Mutational analysis of an antibody Fv against a bacterial FCP1 homology domain-containing protein

Target sequence: MKNREWHKEKIVSIDFDGVLSQYNGWEGEDITGKPIIGAKDFILRLIESGYKPVVFTTRNPELISSWLNEFGFPDIEVTNTKYPSLVYIDDRCVKFDGDFSKLDSDLKDYDVYWRKKDNRIFDSLKDSKK

Starting Fv: VH: EVQLQQSGPELVQPGASVKISCKTSGYGLAKQDKHWVKQSHGKSLEWIGGINFKTDKTSYKQSFKDKATLTVDKSSSTAYMELNSLTSEDSAVYYCATNAFQYWGQGTLVTVSA VL: DILLTQSPAILSVSPGERVSFSCRASQSVSFKLHWFQQRINGSPRLLIEYADNLVSGIPSRFSGSGSGTDFTLTINSVESEDIADYYCQQLYKKPYTFGSGTKLEIK

In silico complex, binder last:
């Protein structure tokens, strides 16, 4: 950790729930799904290509490391800390390209469909008056 | 690619011991837990036990607790299984496998001759 | 220990036919059931992990289904290279256990 040369590590930060493990909404810290088809192969391809996959999760890192071991994933770092990364892979994100008007639109339309428990998370963002 | 290379066939006398090696090579999987499986000729597969590569913690099927001893050498990414007090009933092919049983060694034939 | 019962012991089919293998557990194993192929003189080859996840590199003619106690492996169009023994394995509870196998024969 100390004296890490982040720029040399080629970190790809990857969320756990909904990316590596099947996710049906939060069911408690100890309740996790089975691997998503292709997740192990994707992690292996990243390693073979010279990248360092790191699991970035809100869950207990020791629990997730045990899950990764149980389901046959490579031994990879798990963290609650956002590392400097080349890219962040998450099933719940919006890409920002510098345009806040587009971002408002993207958020308004986000989670309308089946992937989210509530179908939709945002109606519209409220601005300060004026 | 991931490969598990086991030591070669063993022909031994009753009462002897053998130690089978299983070396794992390949990206990212050398430090996975290792499991050992017995297959007697013409029979199904039987899990012997497993060992956590990092902690050395072992688990065994009850019938193998006094028969098999699992160890690892972390520096060489090699797992070992020692079988003691061999009898003709121990004659079988023995496999090692990674956790989740996705990758298997080629098998080691152990023959215990009278 | 969790007993896995495979039936039938032998399946004999013609090339191109659809075939299904049955595996029944003595108690629920949730989704933690694997299917293996073992050709003569070969090591076990993982086909399906966790009931229905097709393993990378396995032909798409193989599929798995089921949960709890009843599981099925299916080959939708059998090929001559599929001549082998097929085993199920539960990973729900140690000791991990395997079924007795089903031999696939091609007429």
């Amino acid at each position: 950790m100390k004296n890490r040369e982040w720029h040399k590590e080629k970190i790809v930060s990857i969320d756990f729930d909904g990316v590596l493990s099947q996710y049906n909404g939060w069911e408690g810290e100890d309740i996790t799904g089975k691997p998503i088809i292709g997740a192990k192969d994707f992690i292996l391809r990243l390693i073979e290509s010279g990248y360092k996959p790191v699991v970035f999760t809100t869950r207990n890192p020791e629990l997730i490391s045990s899950w990764l071991n149980e389901f046959g994933f490579p031994d990879i770092e798990v963290t609650n800390t956002k590392y400097p990364s080349l890219v962040y892979i998450d099933d719940r994100c919006v890409k920002f390209d510098g345009d806040f008007s587009k971002l408002d639109s993207d958020l308004k339309d986000y989670d309308v469909y089946w992937r989210k428990k509530d179908n939709r998370i945002f109606d519209s963002l409220k601005d300060s008056k004026k | 690619e991931v490969q598990l290379q086991q030591s070669g066939p063993e022909l031994v006398q009753p009462g002897a011991s053998v130690k089978i090696s299983c070396k794992t090579s390949g990206y990212g999987l050398a430090k996975q837990d290792k499991h050992w499986v017995k297959q007697s000729h013409g029979k199904s597969l039987e899990w012997i036990g497993g060992i956590n590569f990092k902690t050395d913690k072992t688990s065994y099927k009850q019938s193998f607790k006094d028969k098999a001893t699992l160890t690892v050498d972390k520096s060489s990414s090699t797992a070992y299984m020692e079988l003691n007090s061999l009898t003709s009933e121990d004659s079988a092919v023995y496999y090692c496998a990674t956790n989740a049983f996705q990758y298997w060694g080629q098998g080691t034939l152990v023959t215990v001759s009278a | 220990d969790i007993l896995l019962t495979q039936s039938p012991a032998i399946l004999s089919v013609s090339p191109g036919e659809r075939v299904s293998f049955s595996c029944r557990a003595s108690q629920s194993v949730s989704f933690k059931l694997h299917w293996f192929q073992q050709r003569i003189n070969g090591s076990p080859r993982l086909l399906i992990e966790y009931a229905d996840n097709l393993v990378s590199g396995i032909p798409s003619r193989f599929s798995g289904s089921g949960s709890g106690t009843d599981f099925t492996l299916t080959i939708n169009s059998v090929e001559s290279e599929d001549i082998a023994d097929y085993y199920c394995q539960q990973l729900y509870k140690k000791p991990y256990t395997f079924g007795s196998g089903t031999k696939l024969e091609i007429k």

The starting Fv covers the target helices carrying K40 to E48 and N69 to F71, along with loop residues K34, P35 and G72 to D75. Binder residues are marked heavy or light, and each chain is numbered sequentially. All structures and effects are computed by structure prediction, not measured.

1. Heavy G28->N + heavy Q32->H + heavy N99->T likely makes a far poorer binder than the parent sequence. In the parent, heavy Q32 hydrogen-bonds to the target backbone at G72 and F73, heavy N99 does so at N69, and heavy G28 grazes target P74 and D75. The mutant cannot be placed reliably, so its contacts offer no explanation.

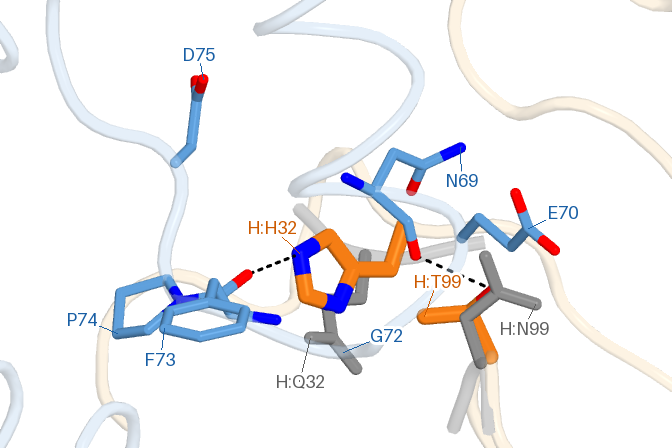
Heavy Q32->H + heavy N99->T near target N69, G72 and F73, with old side chains gray, new ones orange and target residues blue. In every panel, a dashed line is a polar contact in that particular model; the text goes by what most predictions agree on, which may be fewer bonds.

2. After heavy Q32->M + light Y50->F, predicted affinity is higher, and this mutant becomes the parent sequence. Methionine gives up glutamine's hydrogen bonds but still rests on target G72. Light F50, lacking only the hydroxyl, keeps the backbone bond to target K34 and the packing on P35 and F71. Less polar side chains may suit these surfaces, though neither mutation is tested alone.

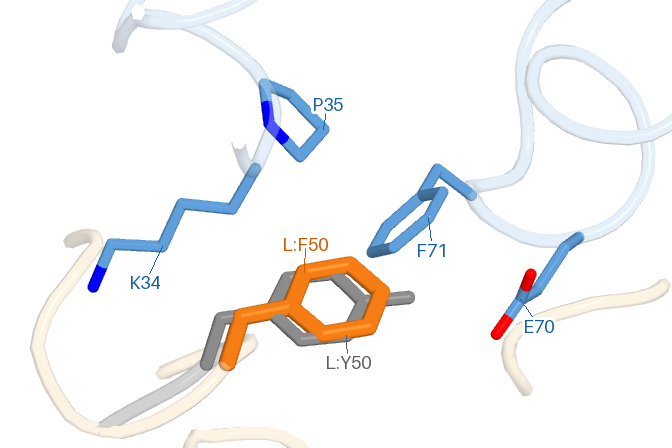
Light Y50->F beside target K34, P35 and F71.

3. Where light K32->M + light F50->W is made, predicted affinity is preserved, and the parent stays. Light M32 trades a salt bridge with target E70 for packing on F71, possibly an even exchange. Tryptophan reproduces phenylalanine's contacts, suggesting room for a larger ring.

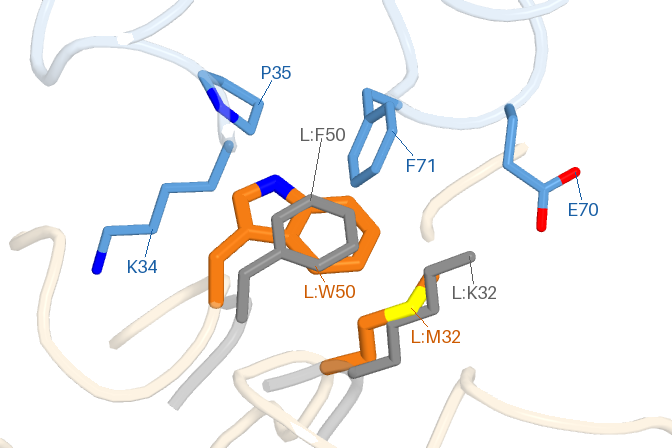
Light K32->M + light F50->W near target P35, E70 and F71.

4. If heavy Y27->K + light D52->E + light S56->K is introduced, binding is expected to stay about the same, and the parent is kept. Light E52 retains the salt bridge to target K34. Light K56 adds one to target D41 but lies near the like charge of R45. That repulsion, heavy K27's poorer contact with target I47 and bonds lost elsewhere may offset the gain.

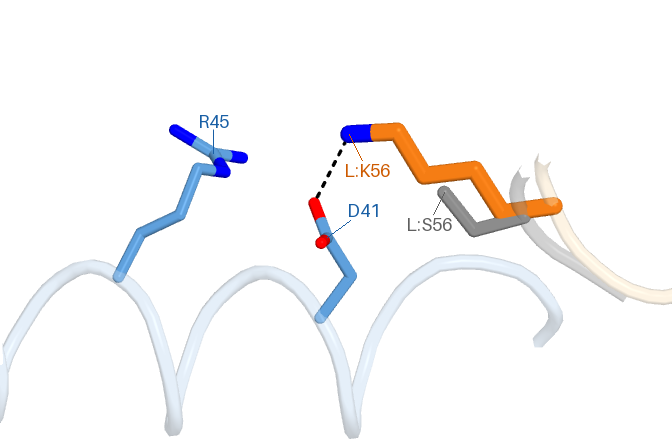
Light S56->K near target D41 and R45.

5. The heavy F53->Y + light N53->Q mutant is predicted to be the stronger binder and becomes the parent. Heavy Y53 reaches target D75, whereas phenylalanine has no consistent contact. Light Q53, like asparagine, bonds to the backbone of target P35. CDR-H1 gains backbone hydrogen bonds, from heavy Y27 and G28 to target E48 and from heavy K31 to target D75. These may outweigh losses that include heavy K54's salt bridge to D75.

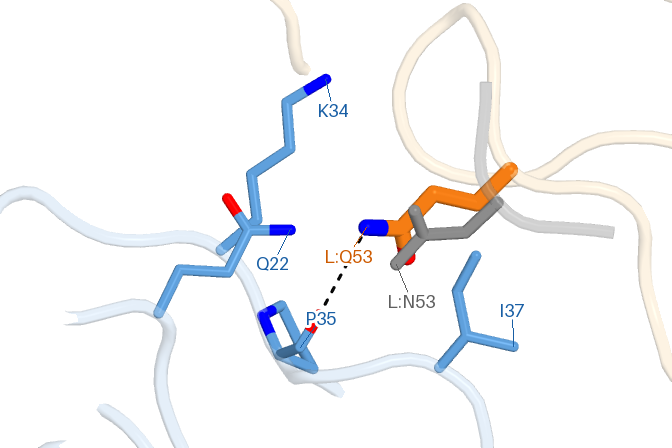
Light N53->Q beside target K34, P35 and I37.

6. Here heavy G28->N + light F50->D sharply lowers predicted binding and is dropped. Heavy N28 loses glycine's bond to target E48, and the neighbouring CDR-H1 backbone bonds go too. Light D50 still touches target F71 but no longer bonds to K34. A carboxylate probably suits that aromatic surface poorly, and the heavy loop may need glycine's flexibility.

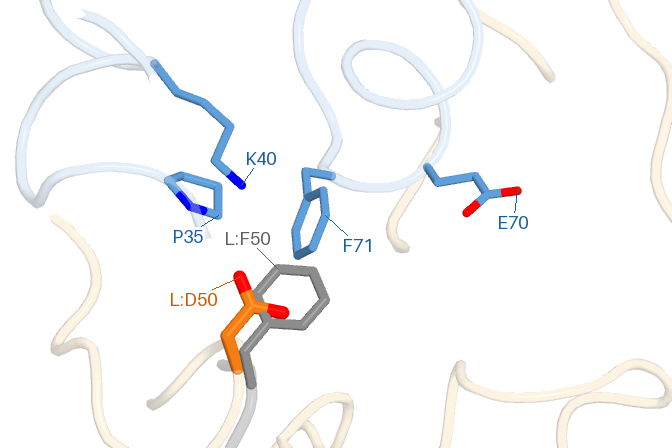
Light F50->D near target P35, E70 and F71.

7. Heavy K54->T + heavy A100->M likely gives a much poorer binder, and the parent stands. Heavy K54 originally lies against target D75, while heavy A100 just brushes target E70, F71 and G72. Methionine might crowd this stretch, but no dependable placement of the mutant emerges to support that idea.

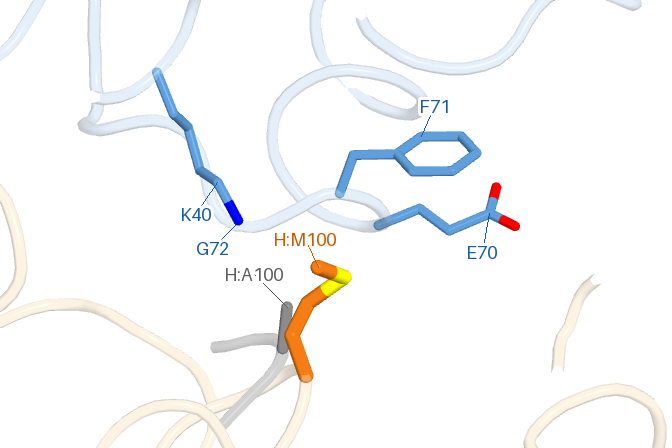
Heavy A100->M near target E70, F71 and G72.

8. After heavy M32->A + heavy Y103->L, predicted affinity is lower, and neither is kept. In the parent, heavy M32 now lies against target L44, F73 and P74, with heavy Y103 also on L44. Neither smaller replacement holds a contact, which probably leaves this hydrophobic patch poorly covered. The CDR-H1 backbone bonds also disappear.

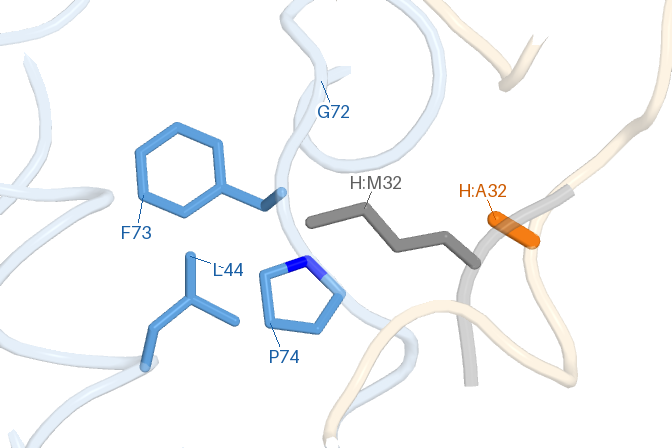
Heavy M32->A beside target L44, F73 and P74.

9. Where heavy L29->I + heavy Q102->H is made, modelled affinity slips, and the parent remains. Heavy I29, like leucine, only skims target L44, while heavy H102 makes fuller contact with target K40 than glutamine does. The CDR-H1 backbone bonds to target E48 and D75 are lost, perhaps because the beta-branched isoleucine shifts the loop.

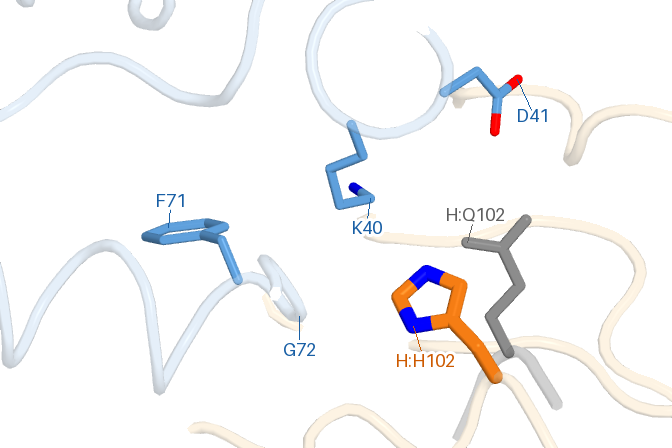
Heavy Q102->H near target K40 and D41.

10. If heavy K31->R + heavy Y103->W is introduced, binding is predicted to change little, so the parent is retained. Arginine keeps lysine's backbone bond to target D75 and adds a salt bridge and another hydrogen bond there. Tryptophan extends tyrosine's packing from target L44 to K40. The contacts do not explain the lack of gain.

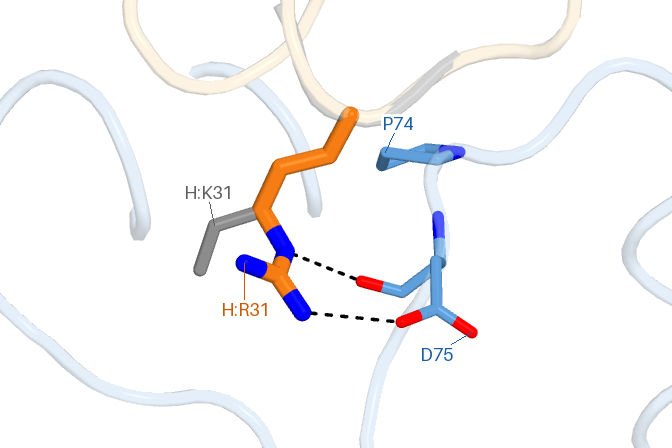
Heavy K31->R beside target P74 and D75.

11. The heavy K31->Y + light F31->W mutant is predicted to be the weaker binder and is set aside. Light W31 spreads beyond target K34 and F71 onto G33 and P35. Heavy Y31, however, loses the backbone bond to target D75, and the loop's bonds to E48 vanish. The broader packing apparently cannot compensate.

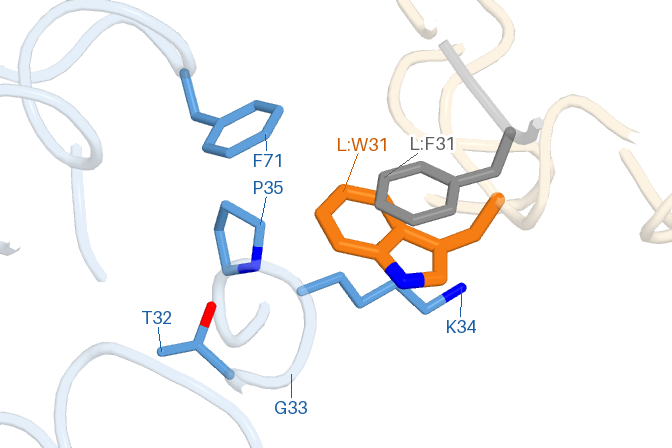
Light F31->W near target G33, K34, P35 and F71.

12. Here heavy Y103->G + light S56->A lowers predicted binding and is not carried forward. Glycine removes the ring that covers target L44, and alanine removes the hydroxyl that bonds to target D41. Either could matter, as could the accompanying loss of the CDR-H1 backbone bonds.

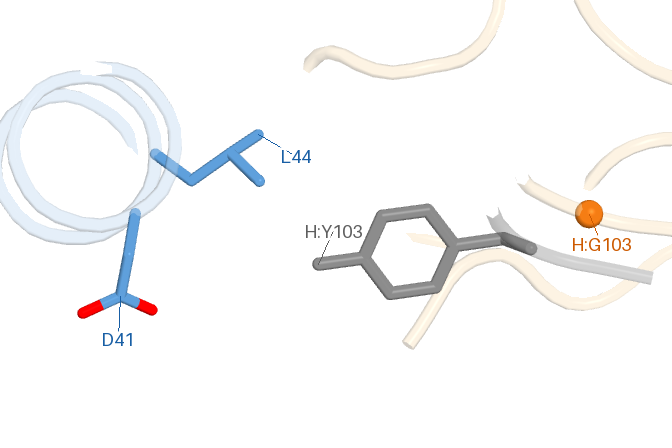
Heavy Y103->G near target D41 and L44.

13. Heavy K31->R + heavy K54->R + light V55->L likely makes a better binder, which becomes the parent. Both arginines form salt bridges with target D75 that the parent's lysines lack, and heavy R54 also bonds to the backbone of target I76. Light position 55 has no stable contact before or after. Guanidinium groups can donate several hydrogen bonds at once, which plausibly suits this acidic loop, although no mutation is isolated.

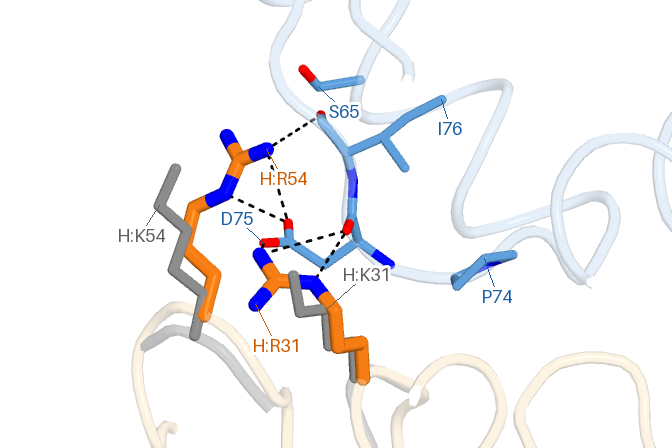
Heavy K31->R + heavy K54->R around target D75 and I76.

14. After heavy D33->V + light F50->V, predicted affinity is far lower, and the parent is unchanged. Heavy V33 touches target N69 but cannot replace aspartate's hydrogen bond. Light V50 contacts target K34 and F71 without the ring or the backbone bond. These losses, with those of the CDR-H1 backbone bonds, probably loosen both chains.

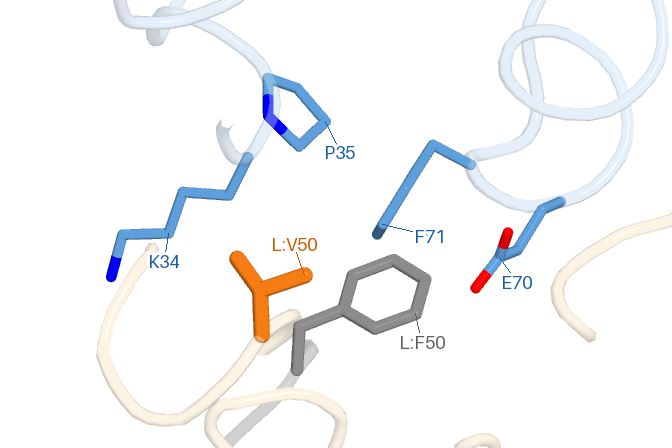
Light F50->V beside target K34, P35 and F71.

15. Where heavy Y53->F + heavy R54->T is made, predicted affinity falls, and the parent is kept. Heavy F53 loses tyrosine's contact with target D75. Heavy T54 hydrogen-bonds to D75 but lacks arginine's salt bridge and its reach to target I76. Heavy R31 also loses its salt bridge, and heavy D33 now lies near D75, suggesting a poorer charge match.

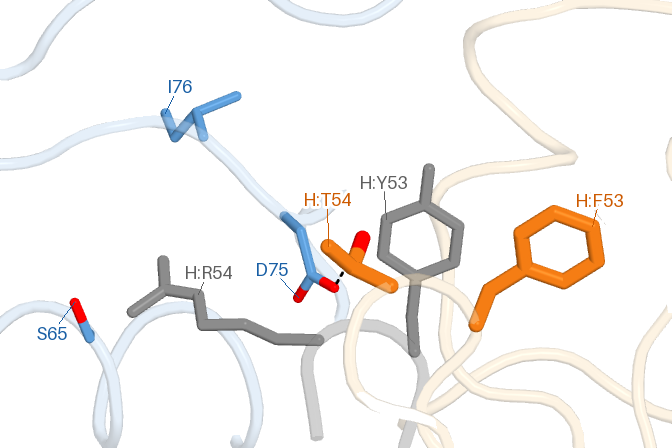
Heavy Y53->F + heavy R54->T near target D75 and I76.

The best design carries the mutations of mutants 2, 5 and 13 and is predicted to bind far better than the starting Fv.

Final Fv: VH: EVQLQQSGPELVQPGASVKISCKTSGYGLARMDKHWVKQSHGKSLEWIGGINYRTDKTSYKQSFKDKATLTVDKSSSTAYMELNSLTSEDSAVYYCATNAFQYWGQGTLVTVSA VL: DILLTQSPAILSVSPGERVSFSCRASQSVSFKLHWFQQRINGSPRLLIEFADQLLSGIPSRFSGSGSGTDFTLTINSVESEDIADYYCQQLYKKPYTFGSGTKLEIK

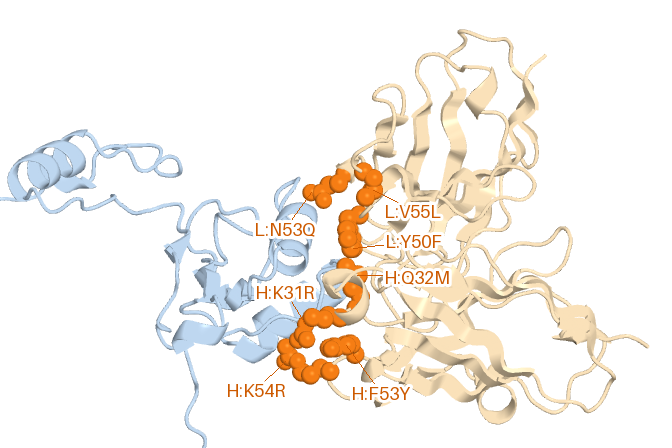
The final complex, with the target pale blue, the binder pale orange and side chains that differ from the start as orange spheres.

The predictions favor surrounding target D75 with arginines at heavy 31 and 54 and tyrosine at heavy 53. They also favor a CDR-H1 loop, with glycine at heavy 28, whose backbone bonds to target E48 and D75. The hydrophobic patch at target L44 suits large side chains: methionine at heavy 32 and an aromatic ring at heavy 103. Target F71 suits aromatic residues at light 31 and 50, with alanine at heavy 100. Polar contacts complete the interface: heavy D33 and N99 bond to target N69, light Q53 bonds to target P35, and light K32, E49 and D52 pair with target E70, K40 and K34, respectively.

The predictions disfavor smaller residues over target L44, aspartate or valine at light 50, threonine at heavy 54 and changes that detach the CDR-H1 backbone, even when they add packing elsewhere. Because every mutant combines mutations, each single-position preference remains an inference.